# Swaps in a minibinder against a molybdopterin synthase sulfur carrier subunit

The starting design was a helical minibinder of 92 residues, set against the strands and loops of the molybdopterin synthase sulfur carrier subunit from Pasteurellaceae. All structures and binding changes here were computed rather than measured, and reflect a predictive model's assessment of each variant's interface.

Target sequence: MSVSNNTFKILYFAVFQEKANKSEEIRPLSDSLTAEMLFSNICTELGVELSQKQVRVSVNHQFTAWDTVIMPNDIVAFIPPVAGG

Starting binder sequence: PESPEELMRRVRRARSPREFERALRRVRRALRRGELNPIDLVDAMIEAIGRSRDFEGARRLARRVLRHPAFSPDLARLLAEIIDLRIERELR

Backbone model:
């Protein structure tokens, strides 16, 4: 069932999961929030030193552009470099 | 010995499950040796799946790669869903 509200979900992996000490989080959605803005905020809040060039972003289980606007009930993930590479 | 760039090129250019399987065998060796970034590989696999005429075969082969230890269980599940949704979009 679709729920209209002002929130979205973040999935945390690897260094993000370690720094956040949780696998997911629900956040209030601000006006005109892009994946790029969210990434910057999350990195600042968690003390993660990664650039957009090192990370892939997905929204609703699809890799997306960094200028993608986050909508209510979106599921966002930032996928950092992992071991083996 | 193939470079990481050459390996990704093979994956991106695969147009059939047979070509995809051949590329993935080479990739598996490189992953085992720590010579590839697994996320770059998934990106290339998603591109190749979009061009495949045998989506289910390509899905099965991609999932075999995701069982590699370089992918944590949580990450493998997310990436498998990304692949599944890409295939569903192509079938519309």
């Amino acid at each position: 069932m679709s729920v209209s509200n002002n929130t979205f979900k973040i999935l945390y992996f690897a260094v993000f999961q370690e720094k956040a000490n949780k696998s997911e989080e629900i956040r209030p959605l601000s006006d005109s929030l892009t994946a790029e803005m969210l990434f910057s905020n999350i990195c600042t809040e968690l003390g993660v030193e990664l650039s957009q060039k090192q990370v892939r972003v997905s929204v609703n289980h699809q890799f997306t552009a960094w200028d993608t606007v986050i909508m209510p009930n979106d599921i966002v993930a930032f996928i950092p470099p992992v071991a083996g590479g | 010995p193939e470079s990481p760039e050459e390996l990704m090129r093979r994956v991106r250019r695969a147009r059939s499950p047979r070509e995809f399987e051949r590329a993935l065998r080479r990739v598996r060796r490189a992953l085992r040796r720590g010579e590839l970034n697994p996320i770059d590989l998934v990106d290339a696999m998603i591109e190749a799946i979009g061009r495949s005429r045998d989506f289910e075969g390509a899905r099965r082969l991609a999932r075999r790669v995701l069982r590699h230890p370089a992918f944590s269980p949580d990450l493998a599940r997310l990436l498998a869903e990304i692949i599944d949704l890409r295939i569903e979009r192509e079938l519309r």

On binder helix 3, Pro38 rested on target Val82, Ile39 on target Arg56 and Ile79, and Val42 on target Phe63, while Asp43 formed a salt bridge with target Arg56.

On binder helix 5, Asp74, Leu75 and Leu78 gathered around target Phe13, with both leucines also reaching target Ile79. Binder Leu78, Glu81, Ile82 and Leu85 surrounded target His61. Binder Ile82 also met target Phe63, and binder Arg89 hydrogen-bonded to target Gln62.

Each variant was made from the best design so far, the incumbent, and compared with it. All swaps were in the binder.

## Leu75→Glu and Leu78→Lys

Both helix 5 leucines lay against target Phe13 and Ile79, and Leu78 also touched target His61. Replacing them with glutamate and lysine was predicted to be severely damaging, and the starting design was kept. No reliable bound arrangement emerged. Putting charges against a hydrophobic patch was probably costly, although the effects of the two swaps could not be separated.

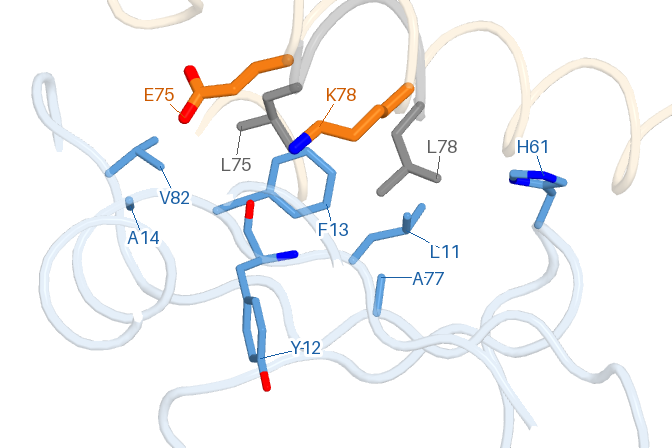
Leu75→Glu and Leu78→Lys overlaid on the earlier pose, with old side chains gray, new ones orange and target residues, including Phe13 and His61, blue. Each close-up shows one of several predicted models, with close polar atoms joined by dashes; the text counts only contacts that most of the models share.

## Ile82→Tyr

Binder Ile82 spanned target His61 and Phe63 from helix 5. Tyrosine here was predicted to be damaging and was dropped. It touched target Phe63 alone, and binder Glu81 and Leu85 also stopped packing against target His61. The larger ring may have disturbed the fit around the histidine. New contacts, a backbone hydrogen bond from binder Leu31 to target Gly84 and packing of binder Pro38 against target Ile79, did not compensate.

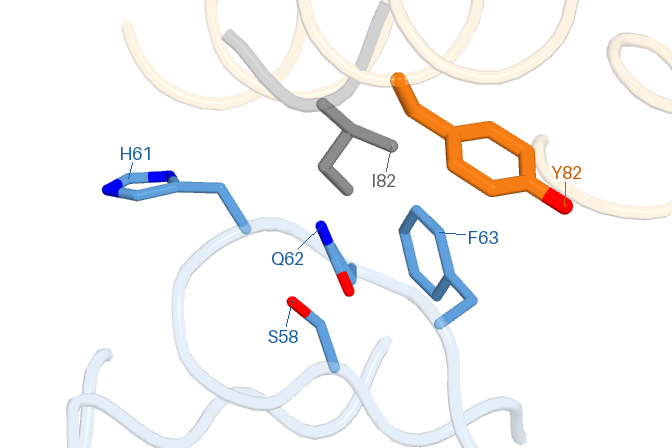
Ile82→Tyr beside target Ser58, His61, Gln62 and Phe63.

## Pro38→Arg

On helix 3, Pro38 leaned against target Val82. The swap to arginine was predicted to be tolerated, leaving the incumbent in place. Arginine preserved that contact and also reached target Ala83, but the extra reach along this loop apparently added little.

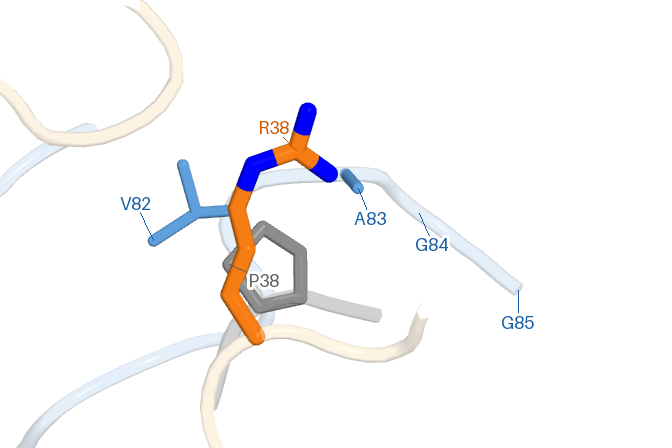
Pro38→Arg with the target segment from Val82 to Gly85.

## Glu81→Ala and Ile82→Arg

Binder Glu81 packed against target His61 and hydrogen-bonded to it, next to the contacts of binder Ile82 with target His61 and Phe63. The alanine and arginine pair was predicted to be very damaging and was discarded. The binder could not be placed with confidence. The missing hydrogen bond, a charge at a hydrophobic position, or both could have been responsible.

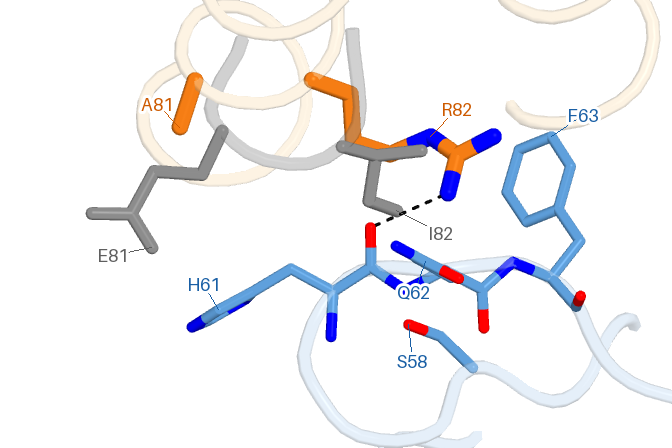
Glu81→Ala and Ile82→Arg near target His61, Gln62 and Phe63.

## Ile82→Asn

This variant changed only Ile82, the helix 5 contact with target His61 and Phe63. Asparagine was predicted to be severely damaging, so isoleucine stayed. No convincing complex was modelled. Because asparagine is close to isoleucine in size but polar, the result suggested that these target rings favored a nonpolar neighbor.

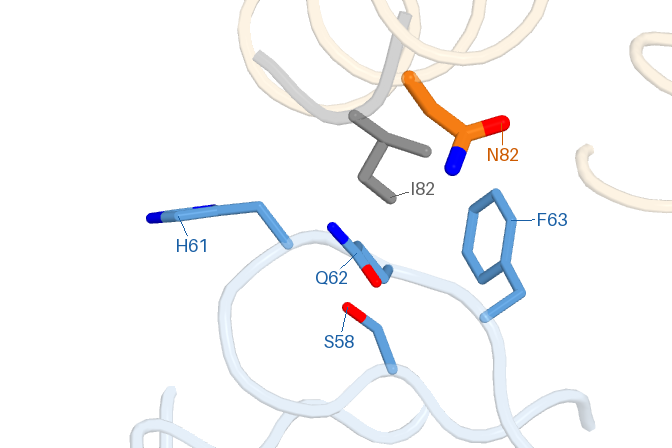
Ile82→Asn shown with target His61 and Phe63.

## Ile39→Trp and Leu75→Ala

Binder Ile39 touched target Arg56 and Ile79, while binder Leu75 touched target Phe13 and Ile79. Enlarging the first to tryptophan and trimming the second to alanine was predicted to be damaging, and neither swap was kept. The binder's placement became uncertain. Crowding on one side of target Ile79 and a gap on the other were both plausible causes.

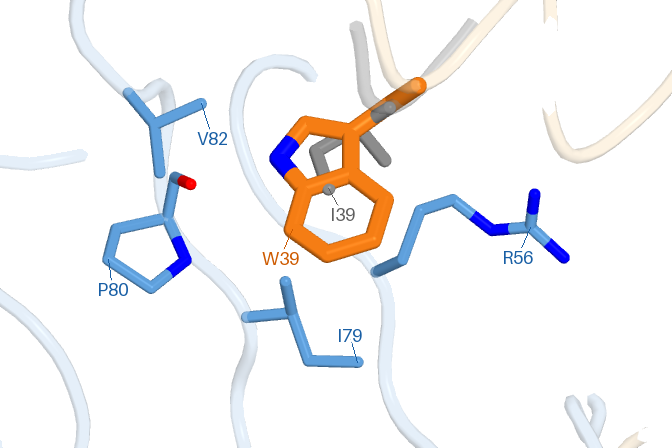
Ile39→Trp overlaid on the earlier pose, near target Arg56, Ile79 and Val82.

## Asp74→Arg and Glu81→Arg

Two acidic residues on helix 5 became arginines: Asp74, which touched target Phe13, and Glu81, which packed against and hydrogen-bonded to target His61. The pair was predicted to be advantageous, and this variant became the incumbent.

Binder Arg74 still met target Phe13, now also lay against target Ser23, and hydrogen-bonded to target Gln17 and the backbone of target Tyr12 and Ser23. Binder Arg81 stayed against the histidine without the hydrogen bond. Arginine's length and hydrogen-bond donors may have suited these polar surroundings, but neither swap could be credited alone.

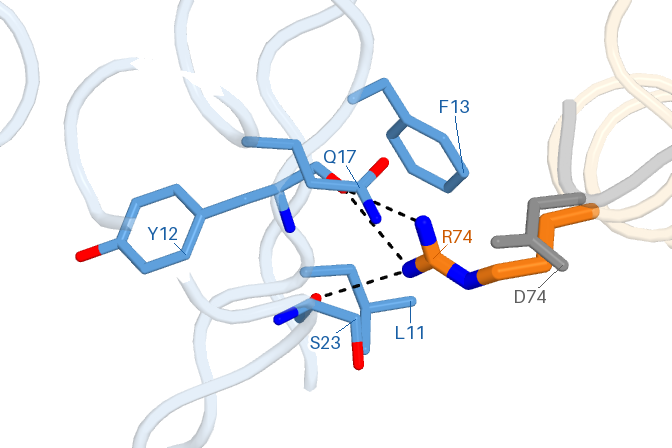
Asp74→Arg among target Tyr12, Phe13, Gln17 and Ser23.

## Leu78→Glu

Binder Leu78 sat amid target Phe13, His61 and Ile79. Glutamate was predicted to be tolerated, with no clear gain, and was not adopted. It remained against target Phe13, lost target Ile79 and formed a hydrogen bond to target His61. The polar bond may have roughly offset the lost hydrophobic packing.

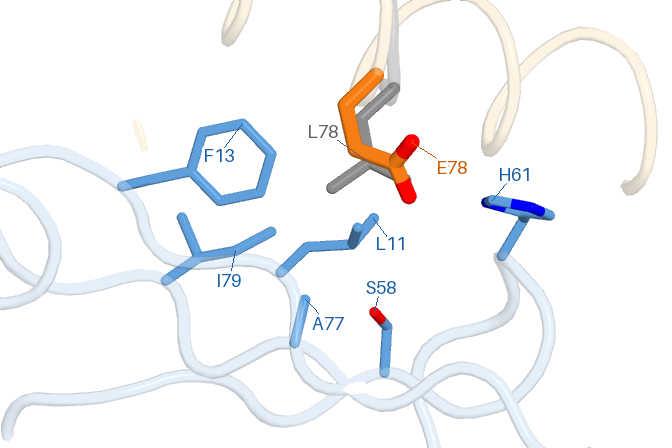
Leu78→Glu with target Phe13, His61 and Ile79.

## Ile82→Tyr alongside Arg74 and Arg81

Tyrosine again replaced the isoleucine touching target His61 and Phe63, this time with arginine as its neighbor. It was again predicted to be damaging and was set aside.

The ring reached only target Phe63. Binder Leu78 lost target His61 and Ile79, and the salt bridge from binder Asp43 to target Arg56 disappeared. Meanwhile, binder Asn37 gained hydrogen bonds to the backbone of target Gln54 and Ile79, and binder Ala70 met target Ala83. Such scattered changes suggested that the bulky ring shifted the whole binder.

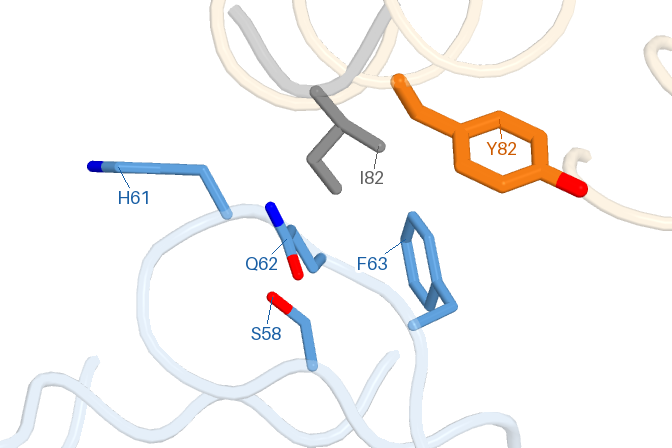
Ile82→Tyr next to target His61, Gln62 and Phe63.

## Asp40→Gly

In the incumbent, Asp40 on helix 3 formed a salt bridge with target Arg56. Removing its side chain was predicted to be tolerated, and the incumbent stood. Glycine made no lasting target contact. The bridge seemed dispensable, perhaps because binder Asp43 could pair with the same arginine.

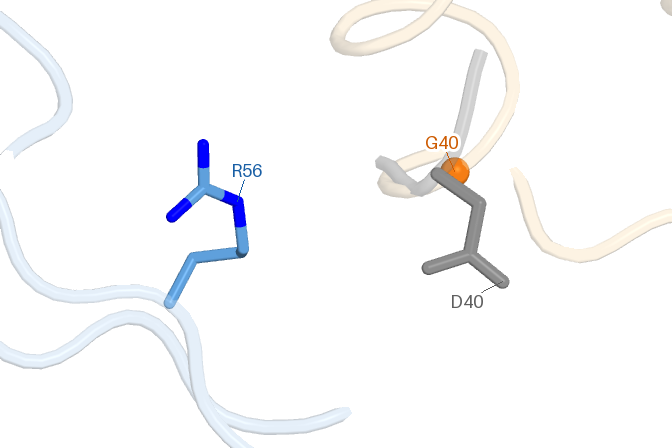
Asp40→Gly beside target Arg56.

## Asp40→Gln

The same partner of target Arg56 was next changed to glutamine. This swap too was predicted to be neutral and was not carried forward. Glutamine had no persistent contact with the target, supporting the inference that a charge was unnecessary here.

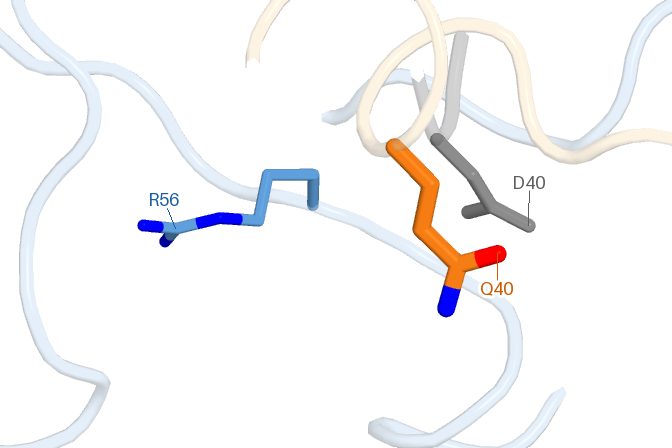
Asp40→Gln beside target Arg56.

## Arg74→Glu

Binder Arg74 touched target Phe13 and Ser23 and supplied the hydrogen bonds to target Tyr12, Gln17 and Ser23. Reversing its charge with glutamate was predicted to be tolerated, and arginine was retained. Only the packing against target Phe13 survived. The hydrogen bonds therefore seemed to matter less than their appearance implied, and binder Arg81 may have contributed to the earlier gain.

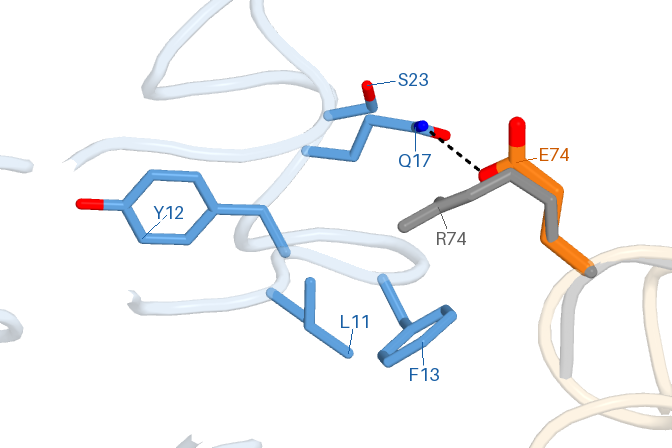
Arg74→Glu among target Tyr12, Phe13, Gln17 and Ser23.

## Ile39→Val and Asp43→Gln

On helix 3, Ile39 contacted target Arg56 and Ile79, while Asp43 lay against that arginine in a salt bridge. Valine and glutamine together were predicted to be tolerated, without displacing the incumbent. Valine kept target Ile79, and glutamine met target Phe63. Neither touched target Arg56, suggesting that those contacts were replaceable, at least with binder Asp40 present.

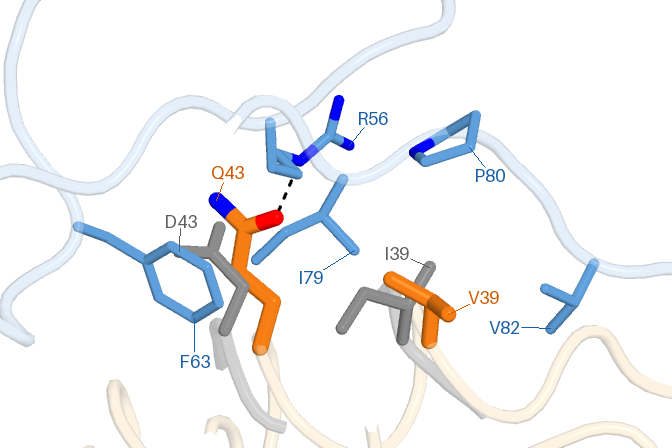
Ile39→Val and Asp43→Gln near target Arg56, Phe63 and Ile79.

## Leu24→Arg

Leu24, on binder helix 2, had no consistent contact with the target. Arginine there was predicted to be advantageous and joined Arg74 and Arg81 in the incumbent. It made no stable target contact either, although binder Val42 regained its packing against target Phe63. An indirect effect on helix 3 was possible, but the contacts did not establish a cause.

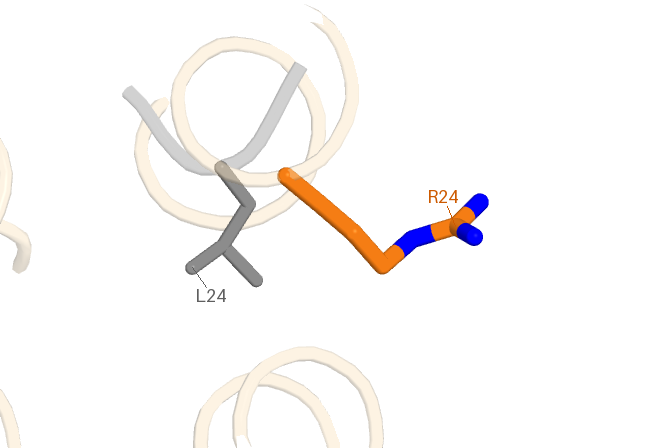
Leu24→Arg with the earlier binder laid onto the variant's pose and no target residue near enough to draw.

## Leu78→Lys

Lysine was now introduced alone at Leu78, which contacted target Phe13, His61 and Ile79. The swap was predicted to be highly damaging and was rejected. No dependable pose was found. Since glutamate had been tolerated, charge as such was an unlikely explanation. A long, positive side chain probably lacked a suitable partner here.

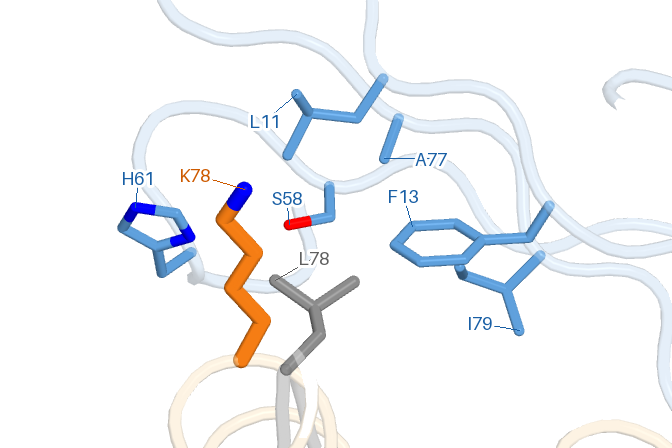
Leu78→Lys amid target Phe13, His61 and Ile79.

## Asp43→Glu and Ile82→Lys

This variant lengthened binder Asp43, a salt-bridge partner of target Arg56, and put lysine where binder Ile82 met target His61 and Phe63. It was predicted to be severely damaging and went no further. The model could not settle on a complex. Earlier results at binder position 82 made lysine the likelier cause, though it was not tested alone.

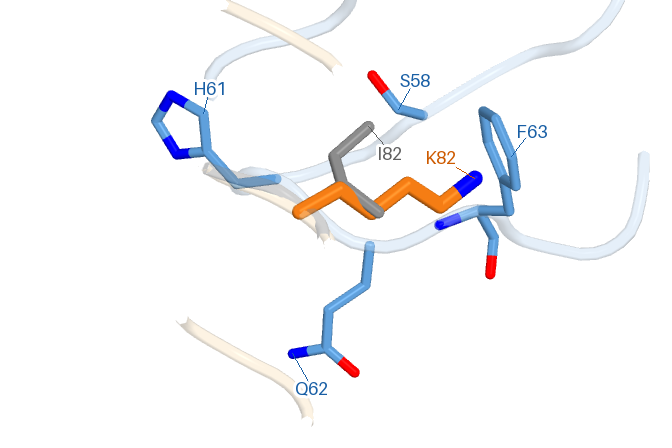
Ile82→Lys overlaid on the earlier pose, beside target His61 and Phe63.

## Phe71→Lys

From a binder loop, Phe71 rested against target Val82. Lysine in its place was predicted to be strongly damaging, so phenylalanine remained. The lysine only grazed target Gly85, while binder Ile39 picked up target Phe63. The aromatic ring may have both covered the target's valine and supported the binder's own loop.

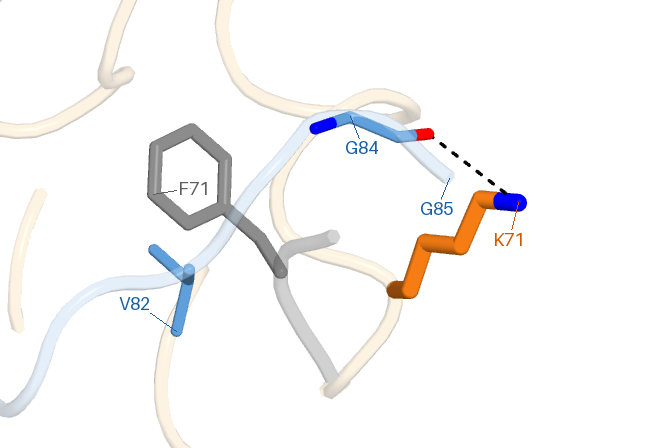
Phe71→Lys near target Val82, Gly84 and Gly85.

## Leu78→Glu alongside Arg24

Glutamate again replaced the leucine lying against target Phe13, His61 and Ile79, now in a binder carrying Arg24. This time it was predicted to be advantageous, and it entered the incumbent. As before, it packed against target Phe13 and hydrogen-bonded to target His61, whose ring can donate a hydrogen bond to a carboxylate. The matching contacts did not explain the different outcome, so the benefit may have depended on the surrounding design.

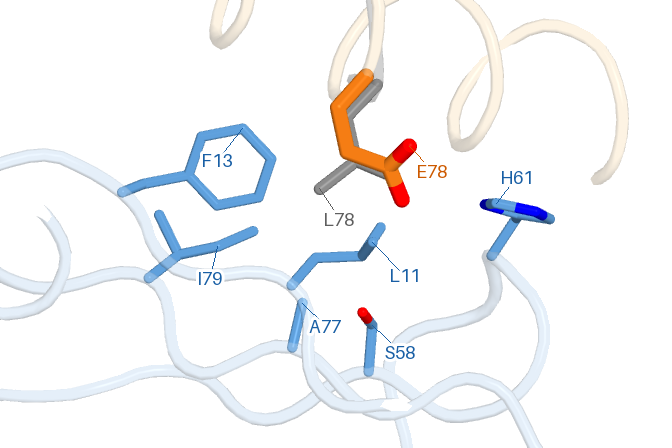
Leu78→Glu shown with target Phe13, His61 and Ile79.

## Pro17→Arg and Leu85→Ile

Binder Pro17 on helix 2 had no regular target contact, whereas Leu85 on helix 5 touched target His61. Swapping them for arginine and isoleucine was predicted to be tolerated, and the incumbent was unchanged. The arginine stayed out of the interface. Isoleucine kept target His61 and added target Gln62, consistent with one aliphatic side chain standing in for another.

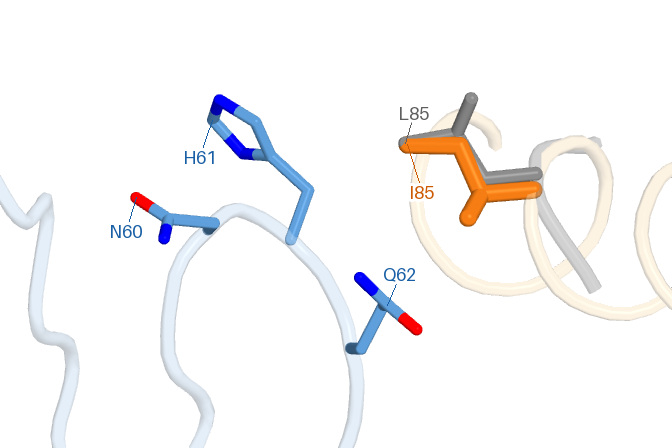
Leu85→Ile beside target Asn60, His61 and Gln62.

## The final design

The best design carried Leu24→Arg, Asp74→Arg, Leu78→Glu and Glu81→Arg. Together these swaps were predicted to be highly advantageous relative to the start, and the interface was modelled with confidence.

Final binder sequence: PESPEELMRRVRRARSPREFERARRRVRRALRRGELNPIDLVDAMIEAIGRSRDFEGARRLARRVLRHPAFSPRLARELARIIDLRIERELR

Binder Glu78 and Arg81 both hydrogen-bonded to target His61. Binder Val42, Ile46 and Ile82 covered target Phe63. At target Val82, binder Ala70 and Phe71 provided packing, and binder Asn37 hydrogen-bonded to the backbone.

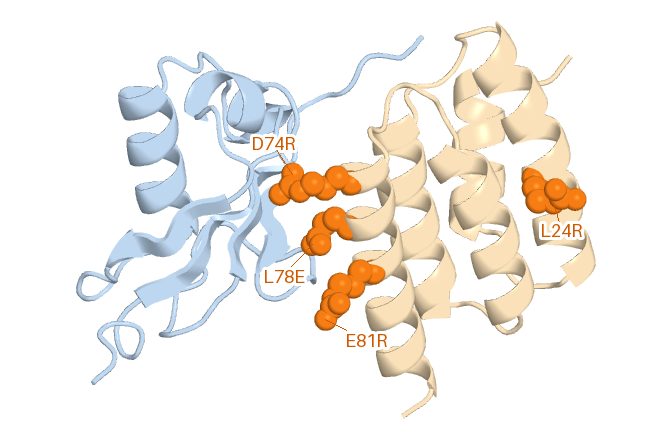
The final complex, with the target pale blue, the binder pale orange and side chains that differ from the start as orange spheres.

## What this target wants from a binder

The predictions favored a helix lying across target Phe13, His61, Phe63 and Ile79. The clearest preferences were for isoleucine at binder position 82, against target His61 and Phe63, and phenylalanine over lysine at binder position 71, against target Val82. Leucine at binder position 75 also appeared useful, though it was changed only in pairs.

At binder position 78, the predictions accepted leucine and, in the final setting, preferred a glutamate bonded to target His61. They also favored arginine at binder position 24 and the arginine pair at 74 and 81, although 74 accepted glutamate. Binder positions 38, 39, 40, 43 and 85 allowed some variation.

The changes to avoid, according to the predictions, were bulky aromatic, polar or positively charged side chains at binder position 82, and lysine at binder positions 71 or 78.